Client: The target is a DHHA1 domain-containing protein from Streptococcus.

Target sequence: AMSGIDATFVVSKNTQGYVSISARSRSKINVQRIMENMGGGGHFNLSAAQIKDLTVAEVTRKLNQEIIDEVIKKEEVIVE

Starting nanobody: EVQLVESGGGLVQAGGSLRLSCVASGITDSSLTMAWYRQPPGNERDWVATIIGSILQYADSVKGRFTVSRDNAKNTLYLQMNSLEPEDTATYYCWDDDNEIWGQGTLVTVSS

Consultant: Every structure and binding outcome here comes from prediction rather than measurement.

Client: The first step is S54L, numbering sequentially along each chain. In the nanobody's CDR2, S54 hydrogen-bonds to target D6, both backbone to backbone and through a side chain. Does the edit tighten or loosen the modelled complex?

Consultant: It loosens it greatly, and no reliable pose emerges. Leucine probably makes a poor neighbour for the charged aspartate.

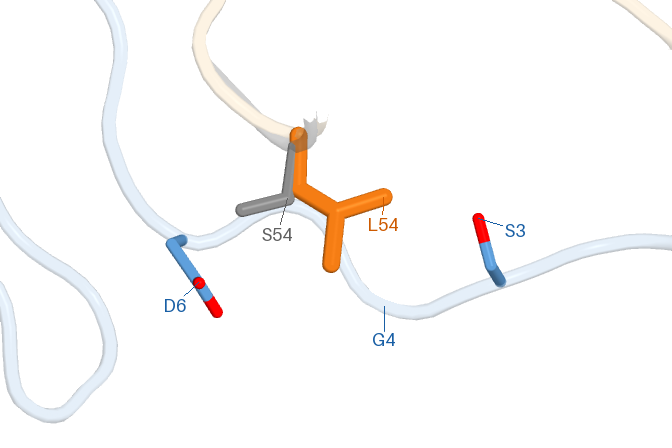
S54L near target S3, G4 and D6, with the old side chain gray, the new one orange and target residues blue. Throughout, dashed lines are the polar contacts of just the one model drawn; the text goes by what most predictions agree on, which may be fewer bonds.

Client: L32 in CDR1 rests against target I68. If we make L32W, do we lose affinity?

Consultant: Yes, predicted affinity falls. Tryptophan meets target V71 instead, perhaps because it is too bulky for leucine's place on the helix.

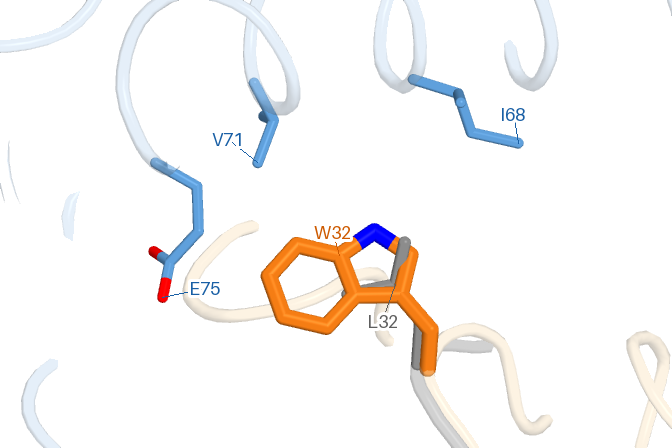
L32W with target I68, V71 and E75.

Client: S54 bonds to target D6, while I55 sits among target A7, F9, I29 and I67. Does S54R/I55V bind more tightly than the parent sequence?

Consultant: Yes, more tightly in the model, so it becomes the parent sequence. R54 keeps the backbone bond, adding a salt bridge to D6 and a hydrogen bond to target G4's backbone, though target K28's like charge is close. V55 retains isoleucine's partners. Either edit could be responsible.

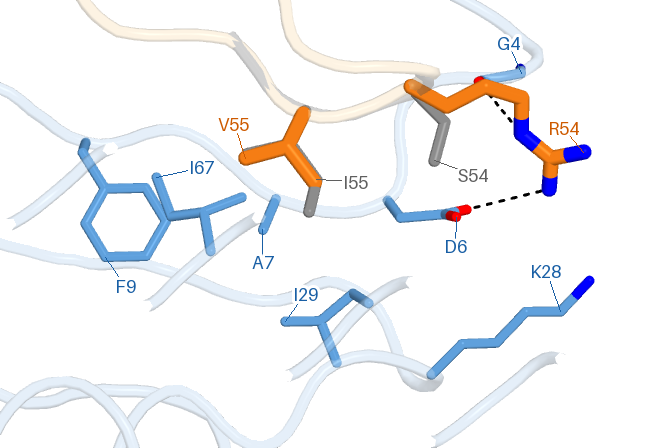
S54R/I55V with target G4, D6, A7, F9, K28, I29 and I67.

Client: In CDR2, L56 touches target I5 and pairs backbones with A7 and F9; Y58 touches target T8 and pairs with F9 and V11. L56I/Y58R: keep or toss?

Consultant: Toss; predicted binding worsens sharply, leaving no dependable pose. Either edit might disturb the pairing with the target strand.

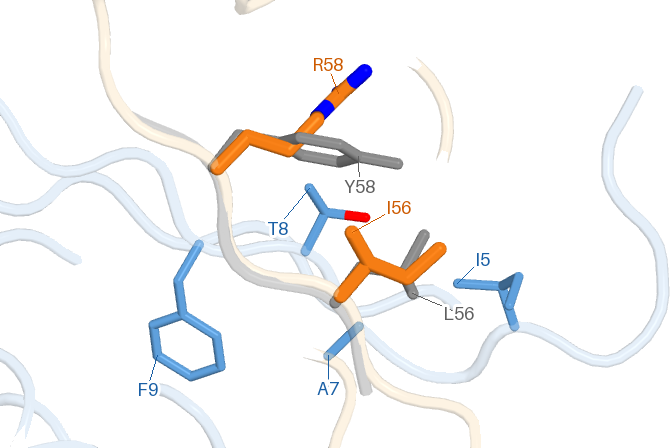
L56I/Y58R laid onto the parent's pose, with target I5, A7, T8 and F9.

Client: T33 in CDR1 grazes target I68, R54 engages target G4 and D6, and L56 lies along the target strand. Does T33Y/R54A/L56H make the association less stable?

Consultant: Yes, it is predicted to be far less stable. The nanobody cannot be placed with confidence, so contacts cannot single out a cause.

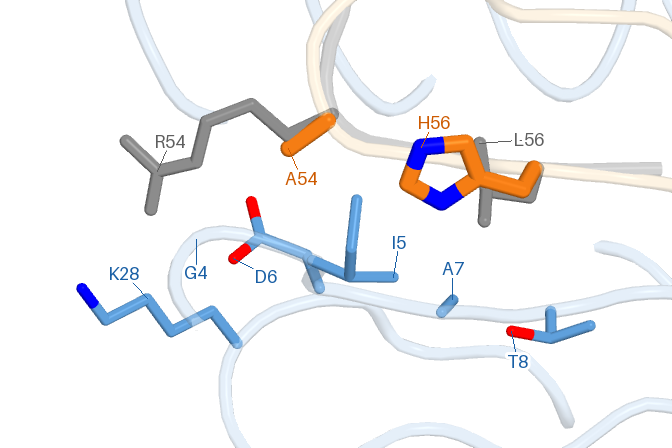
R54A/L56H laid onto the parent's pose, with target G4, I5, D6, A7, T8 and K28.

Client: Q57 in CDR2 contacts target F9, L63 and I67 and hydrogen-bonds to N64. Does Q57I tighten or loosen the complex?

Consultant: It tightens the modelled complex and joins the parent sequence. I57 gives up the hydrogen bond and nestles against F9 and I67. This greasy patch between strand and helix apparently suits a hydrocarbon better than an amide.

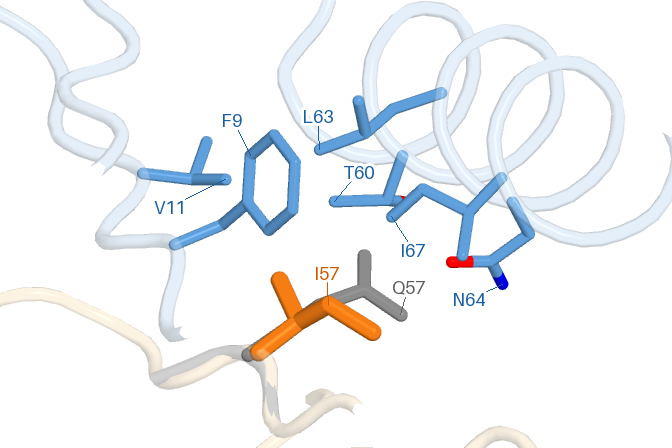
Q57I with target F9, V11, T60, L63, N64 and I67.

Client: R54 lies against target G4 and D6, and Y58 against target T8. Does R54N/Y58W cost us affinity?

Consultant: No, predicted affinity is kept, and the parent sequence stands. N54 holds the same contacts, while W58 shifts to target V10. The backbone bonds survive, which may explain the tolerance.

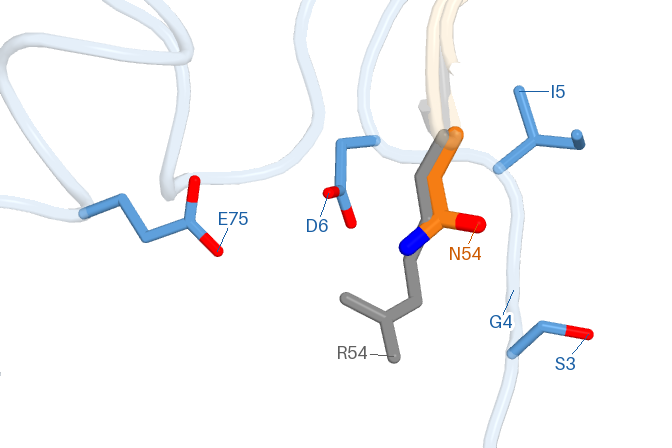
R54N with target S3, G4, I5, D6 and E75.

Client: V55 contacts target A7, F9, I29 and I67, and I57 shares F9 and I67. Does V55I/I57A bind more tightly than the parent sequence?

Consultant: No, less tightly by prediction, so we drop it. I55 keeps valine's partners, but A57 scarcely reaches F9. Lost hydrophobic packing at 57 is the likelier cause, though it is not isolated.

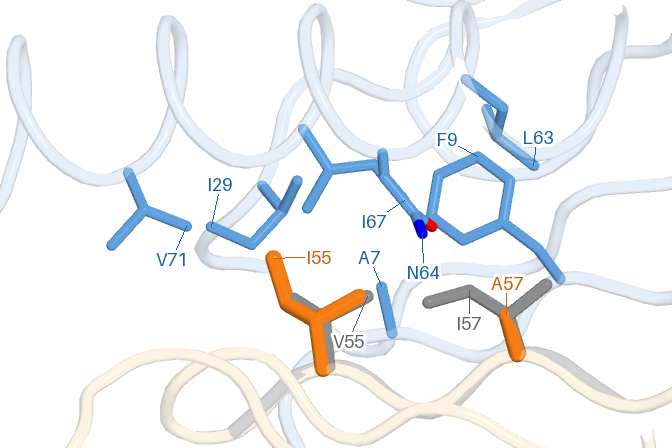
V55I/I57A with target A7, F9, I29, L63, N64, I67 and V71.

Client: Back to R54, beside target G4 and D6. R54H: keep or toss, binding-wise?

Consultant: Either. Computed binding is essentially unaffected, so R54 stays. Histidine preserves the backbone bond with D6 and hydrogen-bonds to G4's backbone, suggesting that arginine's charge is dispensable.

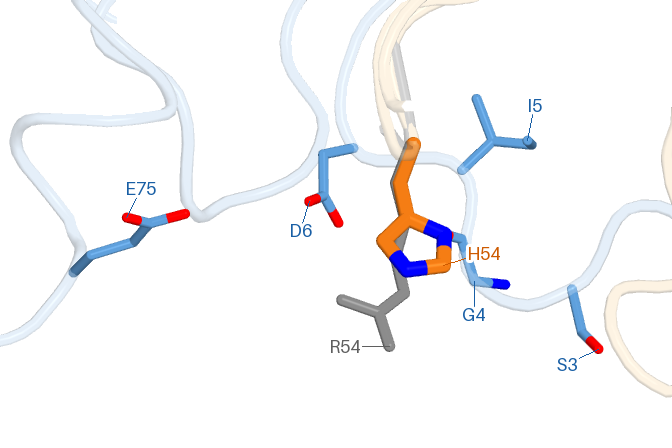
R54H with target S3, G4, I5, D6 and E75.

Client: R54 pairs with target D6, and Y58 with target F9 and V11 while touching T8. Does R54S/Y58F destabilize the association?

Consultant: No, modelled stability is about the same, and neither edit is adopted. Serine hydrogen-bonds to D6, and phenylalanine reproduces tyrosine's contacts, so the hydroxyl at 58 seems unnecessary.

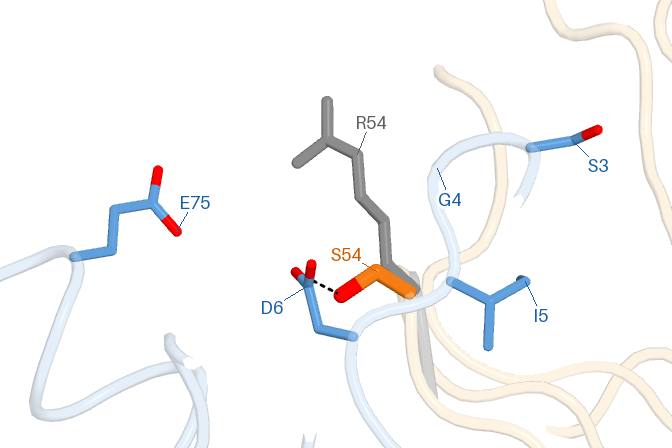
R54S with target S3, G4, I5, D6 and E75.

Client: I57 presses on target F9 and I67, and A59 in CDR2 brushes target V10 and V11. Does I57R/A59L tighten or loosen the complex?

Consultant: It loosens the predicted complex severely, with no trustworthy pose. Arginine may push a charge into the hydrophobic patch, or leucine may crowd the strand.

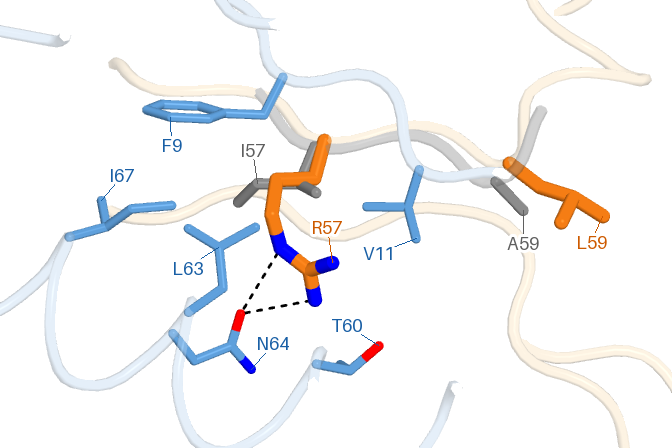
I57R/A59L with target F9, V11, T60, L63, N64 and I67.

Client: T33 only skims target I68. If we make T33I, do we lose affinity?

Consultant: No, expected affinity holds level, and the parent sequence is unchanged. I33 settles against I68, but nanobody L32 loses that contact and V55 loses target I29, so the changes may cancel.

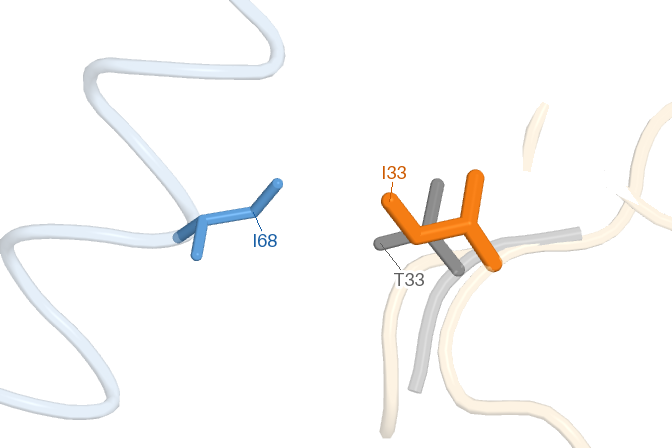
T33I with target I68.

Client: I52 in CDR2 leans on the target helix at N64, I67 and I68. Does the I52H variant bind more tightly than the parent sequence?

Consultant: No, far less tightly in the model. H52 keeps I67 and I68 but loses N64. Elsewhere, L32 loses target I68 and V55 loses target I29, although I57 gains target L63. A polar ring probably fits this surface poorly and unsettles its neighbours.

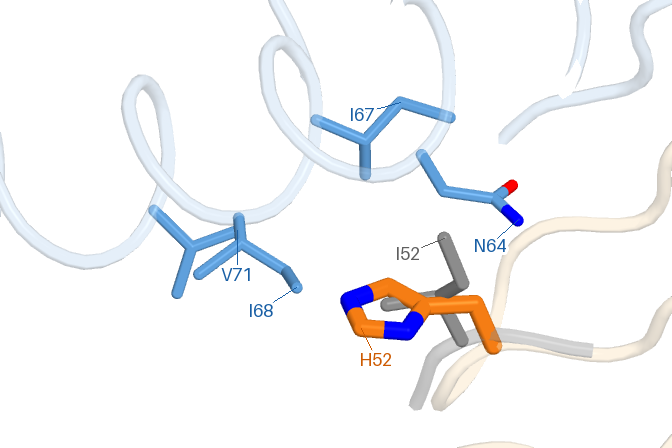
I52H with target N64, I67, I68 and V71.

Client: T33 grazes target I68, G53 in CDR2 has no consistent partner, and Y58 touches target T8. T33V/G53R/Y58I: keep or toss?

Consultant: Keep; predicted binding improves, and this becomes the parent sequence. V33 brushes target N64 and I68, R53 reaches target V71, and I58 moves to target V10 with its backbone bonds intact. V55 loses target I29. The added helix contact may help, as may a strand-favoring isoleucine, but the credit cannot be divided.

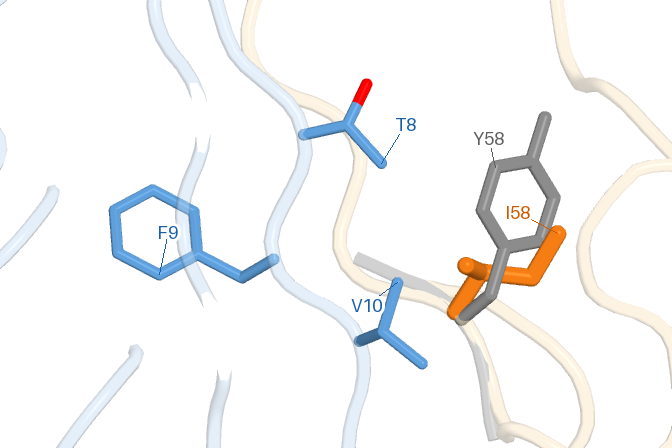
Y58I with target T8, F9 and V10.

Client: L32 now touches target I68 and I72, and V55 touches target A7, F9 and I67. Does L32Y/V55I make the association less stable?

Consultant: No, computed stability is similar, so the parent sequence stays. Y32 holds only I72, while I55 adds target I29 and V71. A loss at one site could be offsetting a gain at the other.

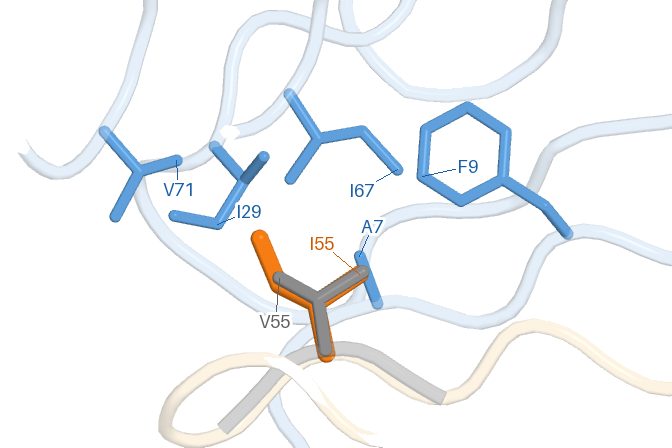
V55I with target A7, F9, I29, I67 and V71.

Client: In CDR2, I51 just reaches target I5, R53 meets target V71, and I57 contacts target F9, L63 and I67. Does I51V/R53H/I57H tighten or loosen the complex?

Consultant: It loosens the modelled complex greatly. V51 has no lasting contact, and H53 shifts to target I72. H57 loses I67 while adding target T60 and a hydrogen bond to N64. Polarity at 57 is a plausible cause, echoing glutamine there, but the other edits may contribute.

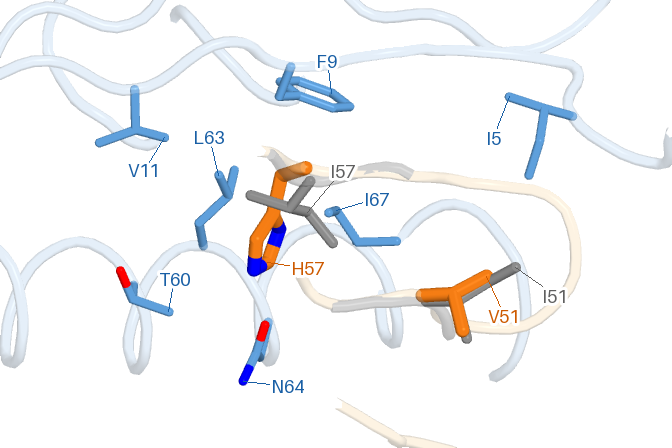
I51V/I57H with target I5, F9, V11, T60, L63, N64 and I67.

Client: R54 forms a salt bridge with target D6, and I57 spans target F9, L63 and I67. Do we lose affinity with R54S/I57V?

Consultant: No, predicted affinity is maintained, though neither edit carries forward. S54 hydrogen-bonds to D6, and V57 touches only F9. Valine may preserve just enough hydrophobic bulk.

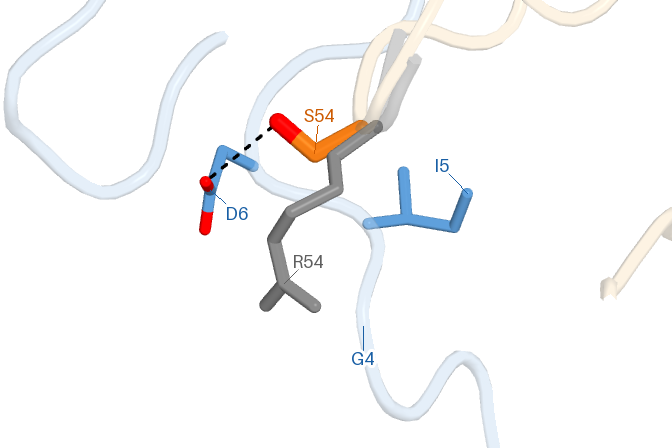
R54S with target G4, I5 and D6.

Client: I51 skims target I5, I57 covers the patch around target F9, and I58 touches target V10. Does I51T/I57V/I58V bind more tightly than the parent sequence?

Consultant: No, about as tightly by prediction, so the parent sequence stands. T51 makes no steady contact, V57 keeps only F9, and V55 regains target I29. V58 retains V10 and the backbone pairing, which probably helps the smaller residues suffice.

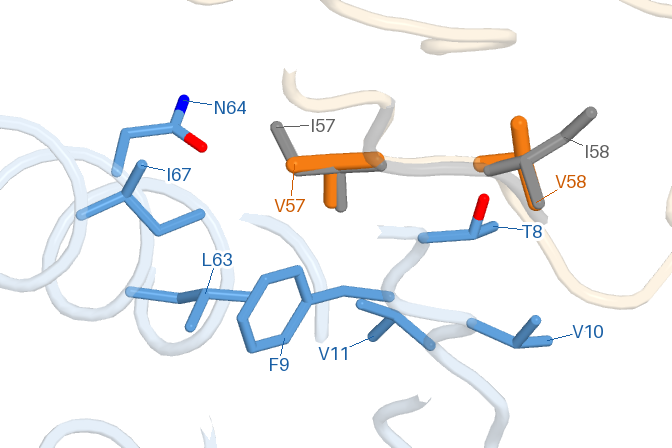
I57V/I58V with target T8, F9, V10, V11, L63, N64 and I67.

Client: R54 touches target G4 and holds D6 by backbone bond and salt bridge, while L56 rests on target I5 and T8. R54Y/L56K: keep or toss?

Consultant: Toss; modelled binding is much worse. Y54 still touches D6 but loses those bonds and G4. K56 keeps I5 and its backbone pairing but loses T8. Fraying at this end of the paired strand could explain it, though either edit may be responsible.

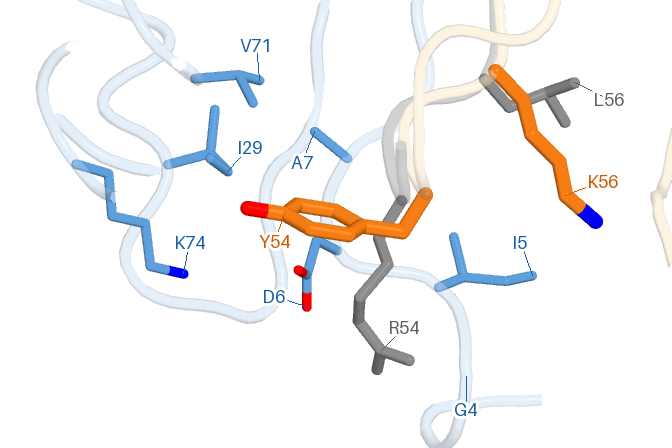
R54Y/L56K with target G4, I5, D6, A7, I29, V71 and K74.

Client: Which design comes out best overall?

Consultant: The one carrying T33V/G53R/S54R/I55V/Q57I/Y58I. It is predicted to bind far better than the start, with a confidently modelled interface.

Final sequence: EVQLVESGGGLVQAGGSLRLSCVASGITDSSLVMAWYRQPPGNERDWVATIIRRVLIIADSVKGRFTVSRDNAKNTLYLQMNSLEPEDTATYYCWDDDNEIWGQGTLVTVSS

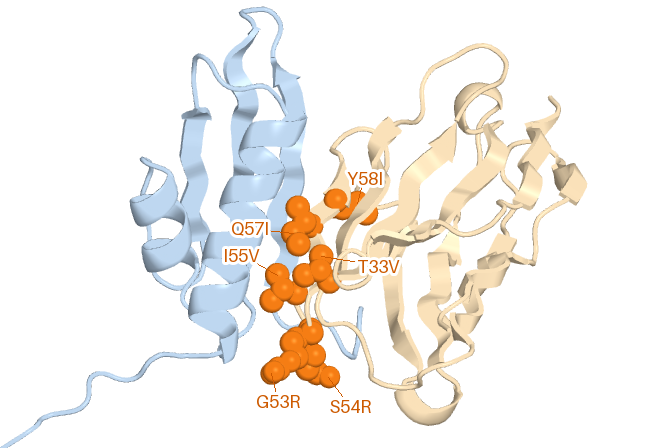
The final complex, with the target pale blue, the nanobody pale orange and side chains that differ from the start as orange spheres.

Client: What does this target want from a binder?

Consultant: The predictions favor a CDR2 that lies alongside the target strand. Nanobody positions 54, 56 and 58, with framework D60, form backbone hydrogen bonds to target D6, A7, F9 and V11. Framework W47 and K63 add contacts with target V11 and V10.

Along that stretch, the models accept serine, arginine, asparagine or histidine at 54, and aromatic or branched hydrophobic residues at 58. Leucine is the safest choice at 56, although its replacements appear only alongside other edits.

Toward target F9 and the helix bearing I67 and I68, they favor aliphatic side chains: leucine at 32, isoleucine at 52, and valine or isoleucine at 55 and 57. Arginine at 53 may help by reaching target V71.

On single-edit evidence, the predictions argue against leucine at 54, histidine at 52 and tryptophan at 32. Less certainly, from combined edits, they disfavor alanine, histidine or arginine at 57, alanine or tyrosine at 54, and positive charge at 56 or 58.